The target is the transcriptional regulator FixK, from Bacillota, possibly just one domain of it.

Target sequence: MMSILAQKSLLLSSKIRHISKRTTREKLLSYLYEQASASQSTQFIIPFNRQELADYLCVDRSAMSNELSKLQQEGILSFHKSAFKLIEYKQHKN

Starting antibody Fv, numbered sequentially along each chain: VH: EVQLVESGGGLVQPGGSLRLSCAASGFSVSTHVMHWVRQAPGKGLEWVASIIVRDGLISYADSVKGRFTISADTSKNTAYLQMNSLRAEDTAVYYCARLRPGDSDSSSLSLVFAYWGQGTLVTVSS VL: DIQMTQSPSSLSASVGDRVTITCRASQSIGDDLAWYQQKPGKAPKLLIYSASTLQSGVPSRFSGSRSGTDFTLTISSLQPEDFATYYCQQDYNTIPYTFGQGTKVEIK

Computed backbone of the complex, before any changes:
């Protein structure tokens, strides 16, 4: 049984992990792979539109959109609206 | 344009090792996912390993996990597959591959291989 | 793992024939299927992705379709350069990617 304070602490802790990354790319990938882990799937729909995601990650919206396009061109992910498919991995960065 | 060239294949005894190289041109490996796919003689294709080079995120097929190591050297624009403890069933042509660029106009999500090298043959035999 | 089962394993056809190759997925994969052509001694060449979308530069005689978990590659009028082995590949799960065992199209 989780209290409202415990839930808010978990959400804040997750947000801090994402925004502590240096680059827009790092923030995006950290968030997206966390969503994949939570959904136990590399295909998922996020609960944000682009503006909401940019606000959540504390990044510039247009820079984030440019980075998403680059990630797709690089073959790391494919996306449409709020739907994402990622290249899966099973070993974390050492 | 985009070109992938594999090298390092050859004849090796069971239990031996080889390192395969995939020299890339027309793009930077540092901002791409590099893949190895193999094909045993007269057989189909089998995905082997992938590396998201910039982020250091790696995946292996169960059949090679613990024996093969994928890596990249961004200064040489080259991906590698170190193959240890080789078995007869590892005999195959090994291809380096890269995905087609994404298309934001499609509602269908795809992660499929549009770029392949010519392959390098690895033969594991006594 | 998602298994991809192709049929037939081989077929013989004449130039001009309509050729149909099928691929069945062991589970629902939506439209997450690609078709590749491979000639002896060459790397695979992507023909179709997302079940029915032609890759750039691929002749329009190639088409793909889906019915449930059954996928079809059709060559409307077989040409001499189309004698090859064809593979399907699912990209619903990328670990592992899985391929069909191939269908060899031979000259009659």
């Amino acid at each position: 049984m989780m209290s409202i304070l415990a839930q808010k602490s978990l959400l804040l802790s997750s947000k801090i992990r994402h925004i502590s990354k240096r680059t827009t790319r790092e923030k995006l990938l950290s968030y997206l792979y966390e969503q994949a882990s939570a959904s136990q799937s590399t295909q998922f729909i996020i609960p944000f539109n682009r503006q909401e995601l940019a606000d959540y990650l504390c990044v510039d919206r247009s820079a984030m959109s440019n980075e998403l396009s680059k990630l797709q061109q690089e073959g790391i992910l494919s996306f449409h609206k709020s739907a994402f498919k990622l290249i899966e991995y099973k070993q974390h960065k050492n | 344009e985009v070109q992938l060239v594999e090298s390092g294949g050859g004849l090796v005894q069971p239990g031996g090792s080889l390192r395969l190289s995939c020299a890339a041109s027309g793009f930077s490996v540092s901002t791409h996912v590099m893949h190895w796919v193999r094909q045993a003689p007269g057989k189909g294709l089998e995905w082997v390993a992938s590396i998201i080079v910039r982020d250091g995120l790696i995946s292996y097929a169960d059949s090679v996990k613990g024996r093969f190591t994928i890596s990249a050297d961004t200064s040489k624009n080259t991906a590698y597959l170190q193959m240890n403890s080789l078995r007869a069933e590892d005999t195959a042509v090994y291809y380096c591959a890269r995905l087609r660029p994404g298309d934001s106009d499609s509602s269908s999500l795809s992660l499929v291989f549009a770029y392949w090298g010519q392959g390098t043959l690895v033969t594991v035999s006594s | 793992d998602i298994q991809m089962t192709q049929s037939p394993s081989s077929l013989s056809a004449s130039v001009g024939d309509r050729v149909t190759i099928t691929c069945r997925a062991s589970q629902s994969i939506g439209d997450d299927l690609a078709w590749y052509q491979q000639k002896p001694g060459k790397a695979p060449k992507l023909l179709i992705y997302s079940a029915s979308t032609l890759q750039s530069g691929v002749p329009s005689r190639f088409s793909g379709s889906r019915s449930g978990t059954d996928f079809t590659l059709t060559i409307s009028s077989l040409q001499p350069e189309d004698f090859a082995t064809y593979y399907c590949q699912q990209d619903y799960n990328t670990i592992p990617y899985t391929f069909g065992q191939g269908t060899k199209v031979e000259i009659k």

All structures and outcomes here come from computed predictions, and no affinity has been measured.

What happens with L:Tyr92Asn, in CDR-L3? (H: and L: mark the antibody's heavy and light chains, and residues without a prefix belong to the target.)

Result: The mutation is predicted to impair binding severely, so the starting design remains the reference, the best design so far. L:Tyr92 lies against Gln43 and hydrogen-bonds to it through its own backbone. The mutant cannot be placed reliably on the target, so its contacts are unknown. Asparagine keeps the same backbone groups, which suggests that the missing aromatic ring is the trouble.

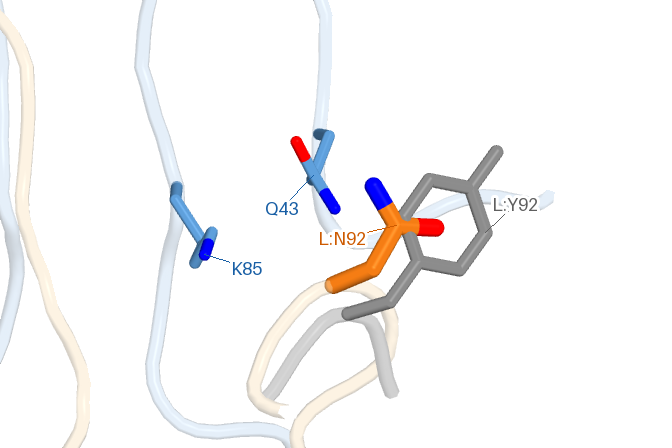
L:Tyr92Asn laid onto the earlier design's pose near Gln43 and Lys85, with the old side chain gray, the new one orange and target residues blue. The close-ups each come from a single predicted structure, whose polar contacts are dashed; the description keeps to bonds found in a majority of the models.

How does H:Ile52Gly + L:Asp32Asn, in CDR-H2 and CDR-L1, compare?

Result: The pair is predicted to be highly damaging and is dropped. In the reference, H:Ile52 rests on Ile76, while L:Asp32 makes a hydrogen bond with Gln43 and a salt bridge with Lys85. Glycine removes a hydrophobic side chain, and asparagine keeps aspartate's shape but loses its charge. No dependable pose emerges, and either mutation could be responsible.

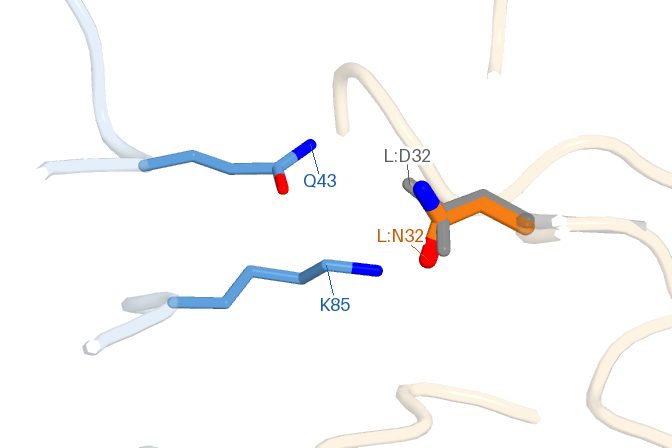
L:Asp32Asn laid onto the earlier design's pose, with Gln43 and Lys85.

What does L:Asp91Leu do in CDR-L3?

Result: It is predicted to impair binding greatly, and the reference stands. L:Asp91 holds Lys85 in two ways, by a backbone hydrogen bond and a salt bridge. Leucine is similar in size but offers nothing to a positive charge. The mutant's placement is uncertain, but leaving the lysine short of an acidic partner is a plausible cause.

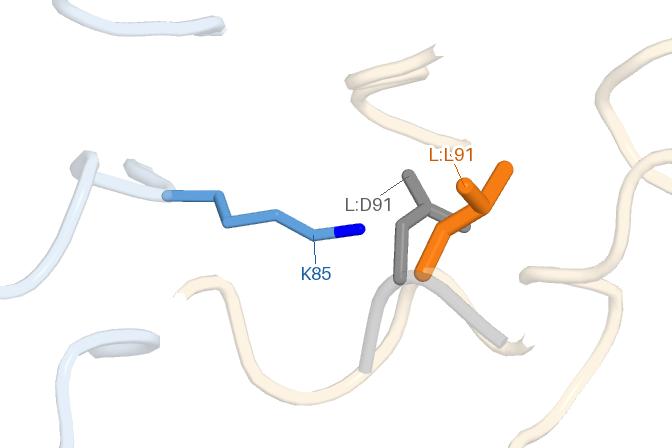
L:Asp91Leu laid onto the earlier design's pose, with Lys85.

What follows from H:Leu111Val + L:Asp32Ala, in CDR-H3 and CDR-L1?

Result: This mutant is predicted to be damaging and is set aside. H:Leu111 lies across Leu77, Lys85, Leu86 and Ile87, a largely nonpolar patch that the shorter valine may struggle to reach. Alanine at L:32 can form neither the salt bridge to Lys85 nor a side-chain hydrogen bond to Gln43. The modelled pose is unreliable, and the two effects cannot be separated.

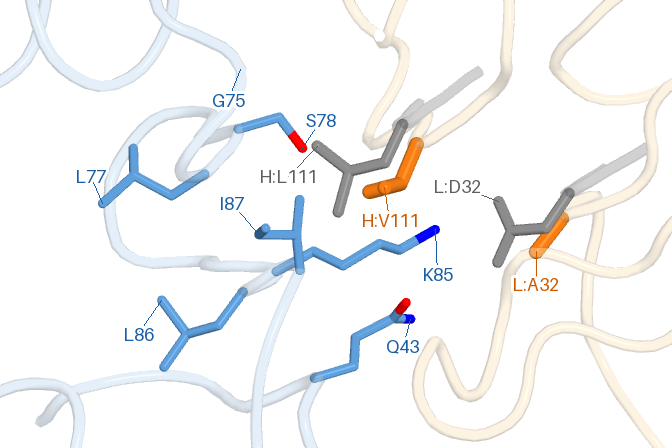
H:Leu111Val + L:Asp32Ala, with target residues including Gln43, Leu77, Lys85 and Ile87.

How does H:Asp103Gln, in CDR-H3, fare?

Result: The mutation is predicted to be tolerated, with essentially no change, and the reference is kept. The aspartate only grazes Gln72, whereas the glutamine hydrogen-bonds to it through its backbone. An extra bond in a model need not bring a gain, and this position seems to have little need of its negative charge.

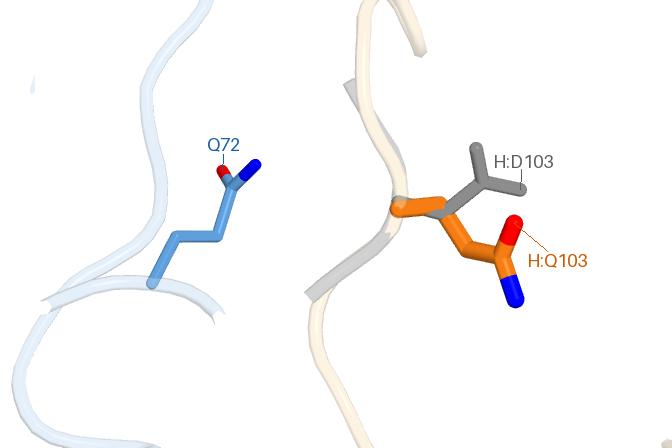
H:Asp103Gln beside Gln72.

What about L:Tyr92His?

Result: Histidine is predicted to impair binding, though less than asparagine does, and it is not adopted. There is no trustworthy pose to show whether the contacts with Gln43 survive. A smaller, more polar ring may replace part of tyrosine's packing surface, which would fit the milder loss.

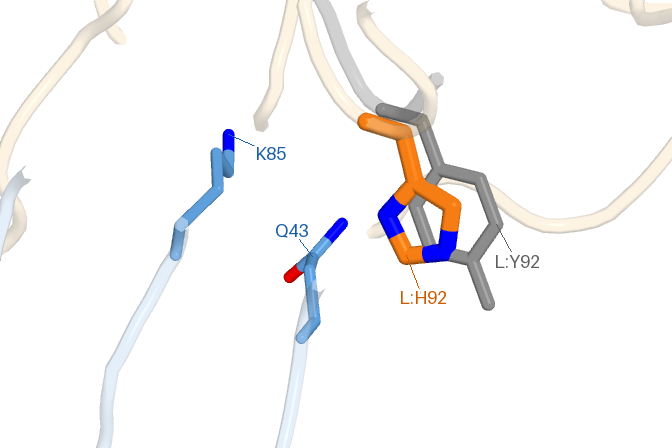
L:Tyr92His laid onto the earlier design's pose, with Gln43 and Lys85.

What is the effect of H:Ser107Pro, in CDR-H3?

Result: It is predicted to improve binding, and this mutant becomes the reference. Both serine and proline sit against His80, so the contacts alone do not explain the gain. Proline restricts the backbone and may steady this long loop, while its ring offers the histidine a nonpolar surface.

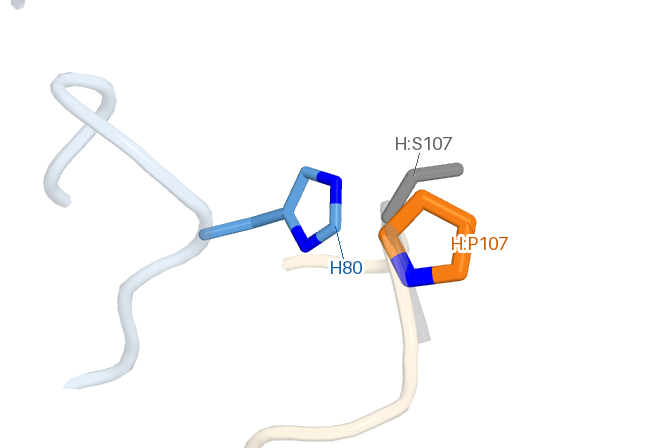
H:Ser107Pro beside His80.

On that background, what does H:Ile52Ser + L:Ile95Asn, in CDR-H2 and CDR-L3, do?

Result: The pair is predicted to be advantageous, and both mutations are carried forward. H:Ser52 only brushes Ile76, where the isoleucine had packed, and L:Asn95 keeps its predecessor's contact with Glu88. The new contacts appear elsewhere: H:Val33 meets Gly75, H:Asp55 meets Leu29, and H:Arg54 forms a salt bridge with Glu74. A smaller residue at H:52 may let the neighboring loops settle closer, and asparagine may suit an acidic neighbor, but neither mutation is tested alone.

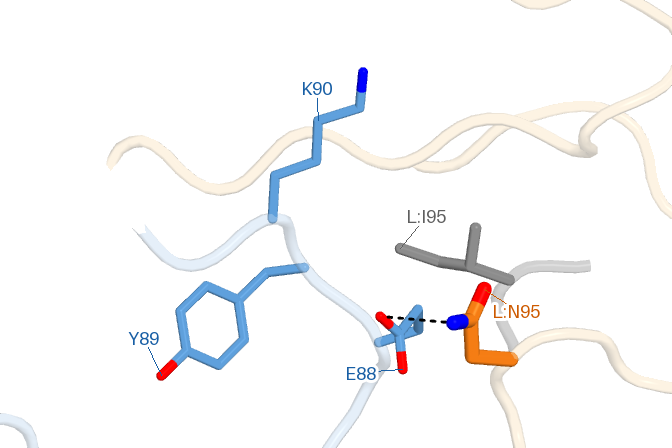
L:Ile95Asn, with Glu88, Tyr89 and Lys90.

How does H:Gly102Ala + H:Pro107His, both in CDR-H3, turn out?

Result: The combination is predicted to impair binding, leaving the reference unchanged. H:Gly102 skims Gln72 and Gln73, and alanine makes firmer contact with Gln72. However, H:His107 hardly reaches His80, and H:Leu109 loses its contact with that residue too. A looser hold on His80 is a likely cause, although the alanine may also constrain the loop unfavorably.

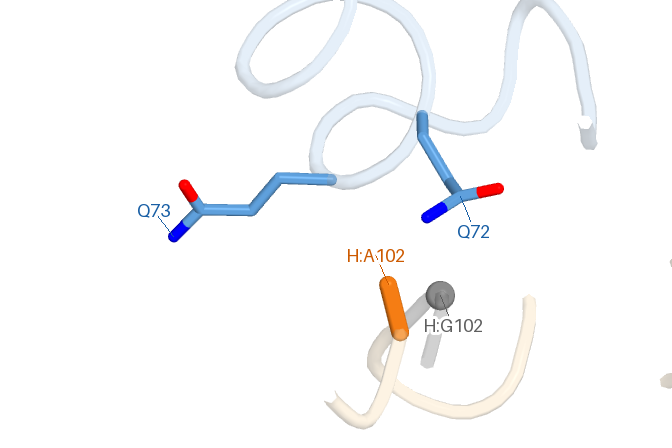
H:Gly102Ala, with Gln72 and Gln73.

What comes of H:His35Val + L:Tyr92Thr, in CDR-H1 and CDR-L3?

Result: This mutant is predicted to be severely damaging and is discarded. It has no reliable pose. In the reference, H:His35 makes only glancing contact with Ile87, while L:Tyr92 packs against Gln43. The single mutants at L:92 make the lost tyrosine a natural suspect, but the valine may contribute.

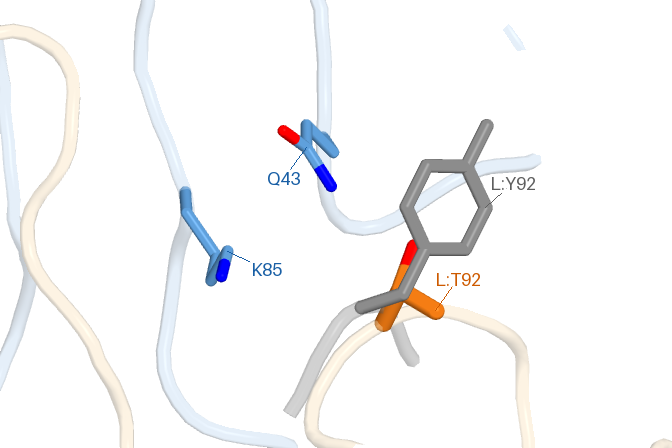
L:Tyr92Thr laid onto the earlier design's pose, with Gln43 and Lys85.

How does the design respond to H:Arg54Tyr, in CDR-H2?

Result: The mutation is predicted to impair binding sharply, and the arginine stays. H:Arg54 lies against Arg25, despite their like charges, and forms a salt bridge with Glu74. Tyrosine would remove the repulsion but also the salt bridge. The mutant cannot be positioned with confidence, but the outcome suggests that pairing with Glu74 outweighs the cost of a positive neighbor.

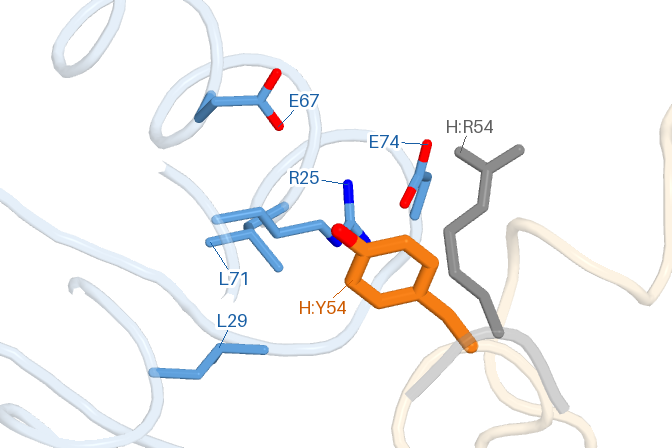
H:Arg54Tyr laid onto the earlier design's pose, with target residues including Arg25 and Glu74.

What happens with H:Val53His + H:Ser104Gly, in CDR-H2 and CDR-H3?

Result: Together they are predicted to improve binding, and the mutant becomes the reference. Neither valine nor histidine at H:53 touches the target consistently. H:Ser104 grazes Gln72, Phe79 and His80, while glycine grazes only Gln72, and H:Ser110 loses a backbone hydrogen bond to Ser78. These contacts do not account for the gain. A change in loop shape might, but neither mutation can be credited separately.

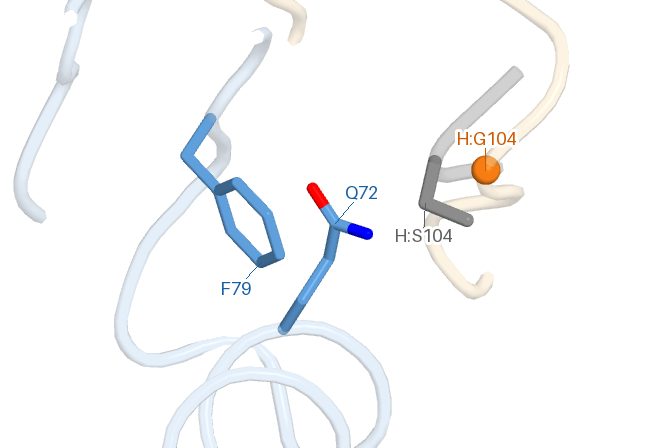
H:Ser104Gly, with Gln72 and Phe79.

What does L:Asp91Pro do?

Result: Proline here is predicted to be damaging and is not kept. The backbone hydrogen bond to Lys85 survives, but the salt bridge is gone. Nearby, L:Tyr92 switches its backbone bond from Gln43 to Lys85, and L:Asp32 loses its bond to Gln43. H:Leu109 gains contact with Gln43 but gives up its backbone bond to Lys85. Since leucine and proline both fare worse than aspartate, the charge at L:91 probably matters, perhaps helping to organize this whole polar network.

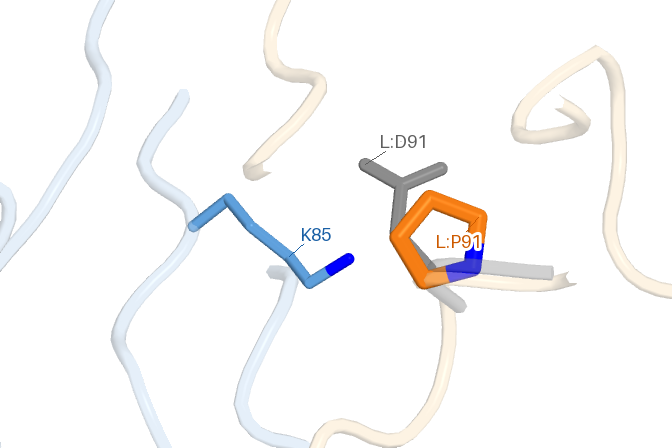
L:Asp91Pro beside Lys85.

How does H:Leu111Gln + L:Asn95Ala compare?

Result: The pair is predicted to impair binding heavily, and the reference holds. H:Gln111 still touches Lys85 and adds a hydrogen bond to its backbone, but loses leucine's contacts with Leu77 and Ile87. L:Ala95 remains against Glu88. Elsewhere, H:Val33 reaches Ile87, H:Ser110 regains its bond to Ser78, L:Thr94 shifts from Ile87 to Lys85, and H:Ser59 leaves Tyr89. The new hydrogen bonds seem a poor exchange for hydrophobic packing, though the alanine may share the blame.

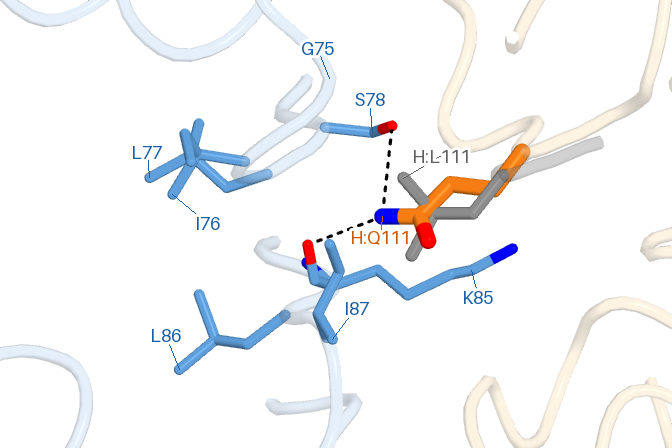
H:Leu111Gln, with target residues including Leu77, Lys85 and Ile87.

What is the effect of H:Val33His, in CDR-H1?

Result: It is predicted to be damaging, so valine is retained. H:Val33 makes a backbone-to-backbone hydrogen bond with Glu74 and rests on Gly75 and Ile76. Histidine keeps all of these, adding a hydrogen bond to the Gly75 backbone and contact with Ile87. The contacts therefore do not explain the loss, though burying a larger, polar ring among isoleucines may be costly.

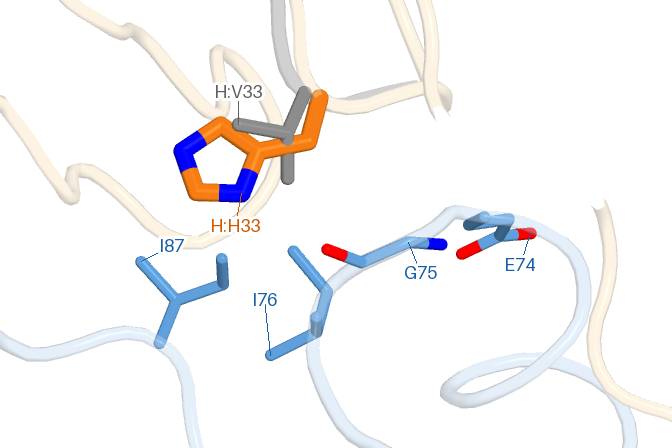
H:Val33His, with Glu74, Gly75, Ile76 and Ile87.

The best design overall carries H:Ile52Ser + H:Val53His + H:Ser104Gly + H:Ser107Pro + L:Ile95Asn. It is predicted to bind far better than the starting design, and its interface is modelled with confidence.

Final sequence: VH: EVQLVESGGGLVQPGGSLRLSCAASGFSVSTHVMHWVRQAPGKGLEWVASISHRDGLISYADSVKGRFTISADTSKNTAYLQMNSLRAEDTAVYYCARLRPGDGDSPSLSLVFAYWGQGTLVTVSS VL: DIQMTQSPSSLSASVGDRVTITCRASQSIGDDLAWYQQKPGKAPKLLIYSASTLQSGVPSRFSGSRSGTDFTLTISSLQPEDFATYYCQQDYNTNPYTFGQGTKVEIK

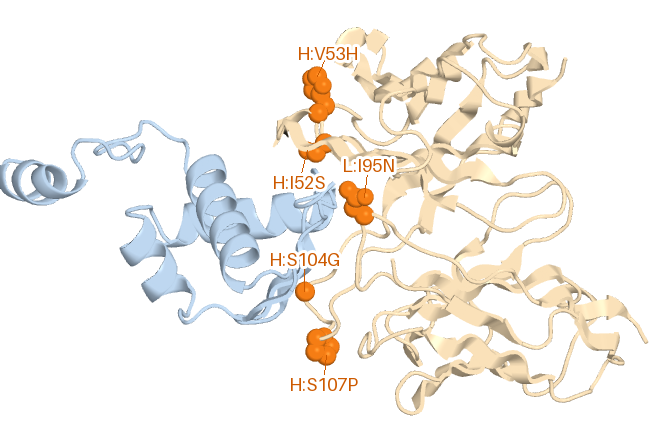
The whole final complex, with the target pale blue, the binder pale orange and the side chains that differ from the start as orange spheres.

For this target, the predictions favor acidic side chains at L:32 and L:91 around Lys85, with tyrosine at L:92 against Gln43. They favor arginine at H:54 to pair with Glu74, alongside H:Asp55, which pairs with Arg25. Nonpolar side chains suit the surface between these charged sites: compact valine at H:33 on Gly75 and Ile76, leucine at H:111 on Leu77 and Ile87, and proline at H:107 on His80. H:Leu109, spanning Ser78 to His80 and Ala83 to Lys85, and L:Thr94 and L:Tyr97 on Ile87 also carry the modelled interface, although none is varied.

The predicted gains come from positions with few or no contacts of their own, while the main anchors stay intact. The predictions argue against removing the charges that face Lys85 and Glu74, shrinking L:Tyr92, or putting polar residues on the hydrophobic patch, even when they add a hydrogen bond.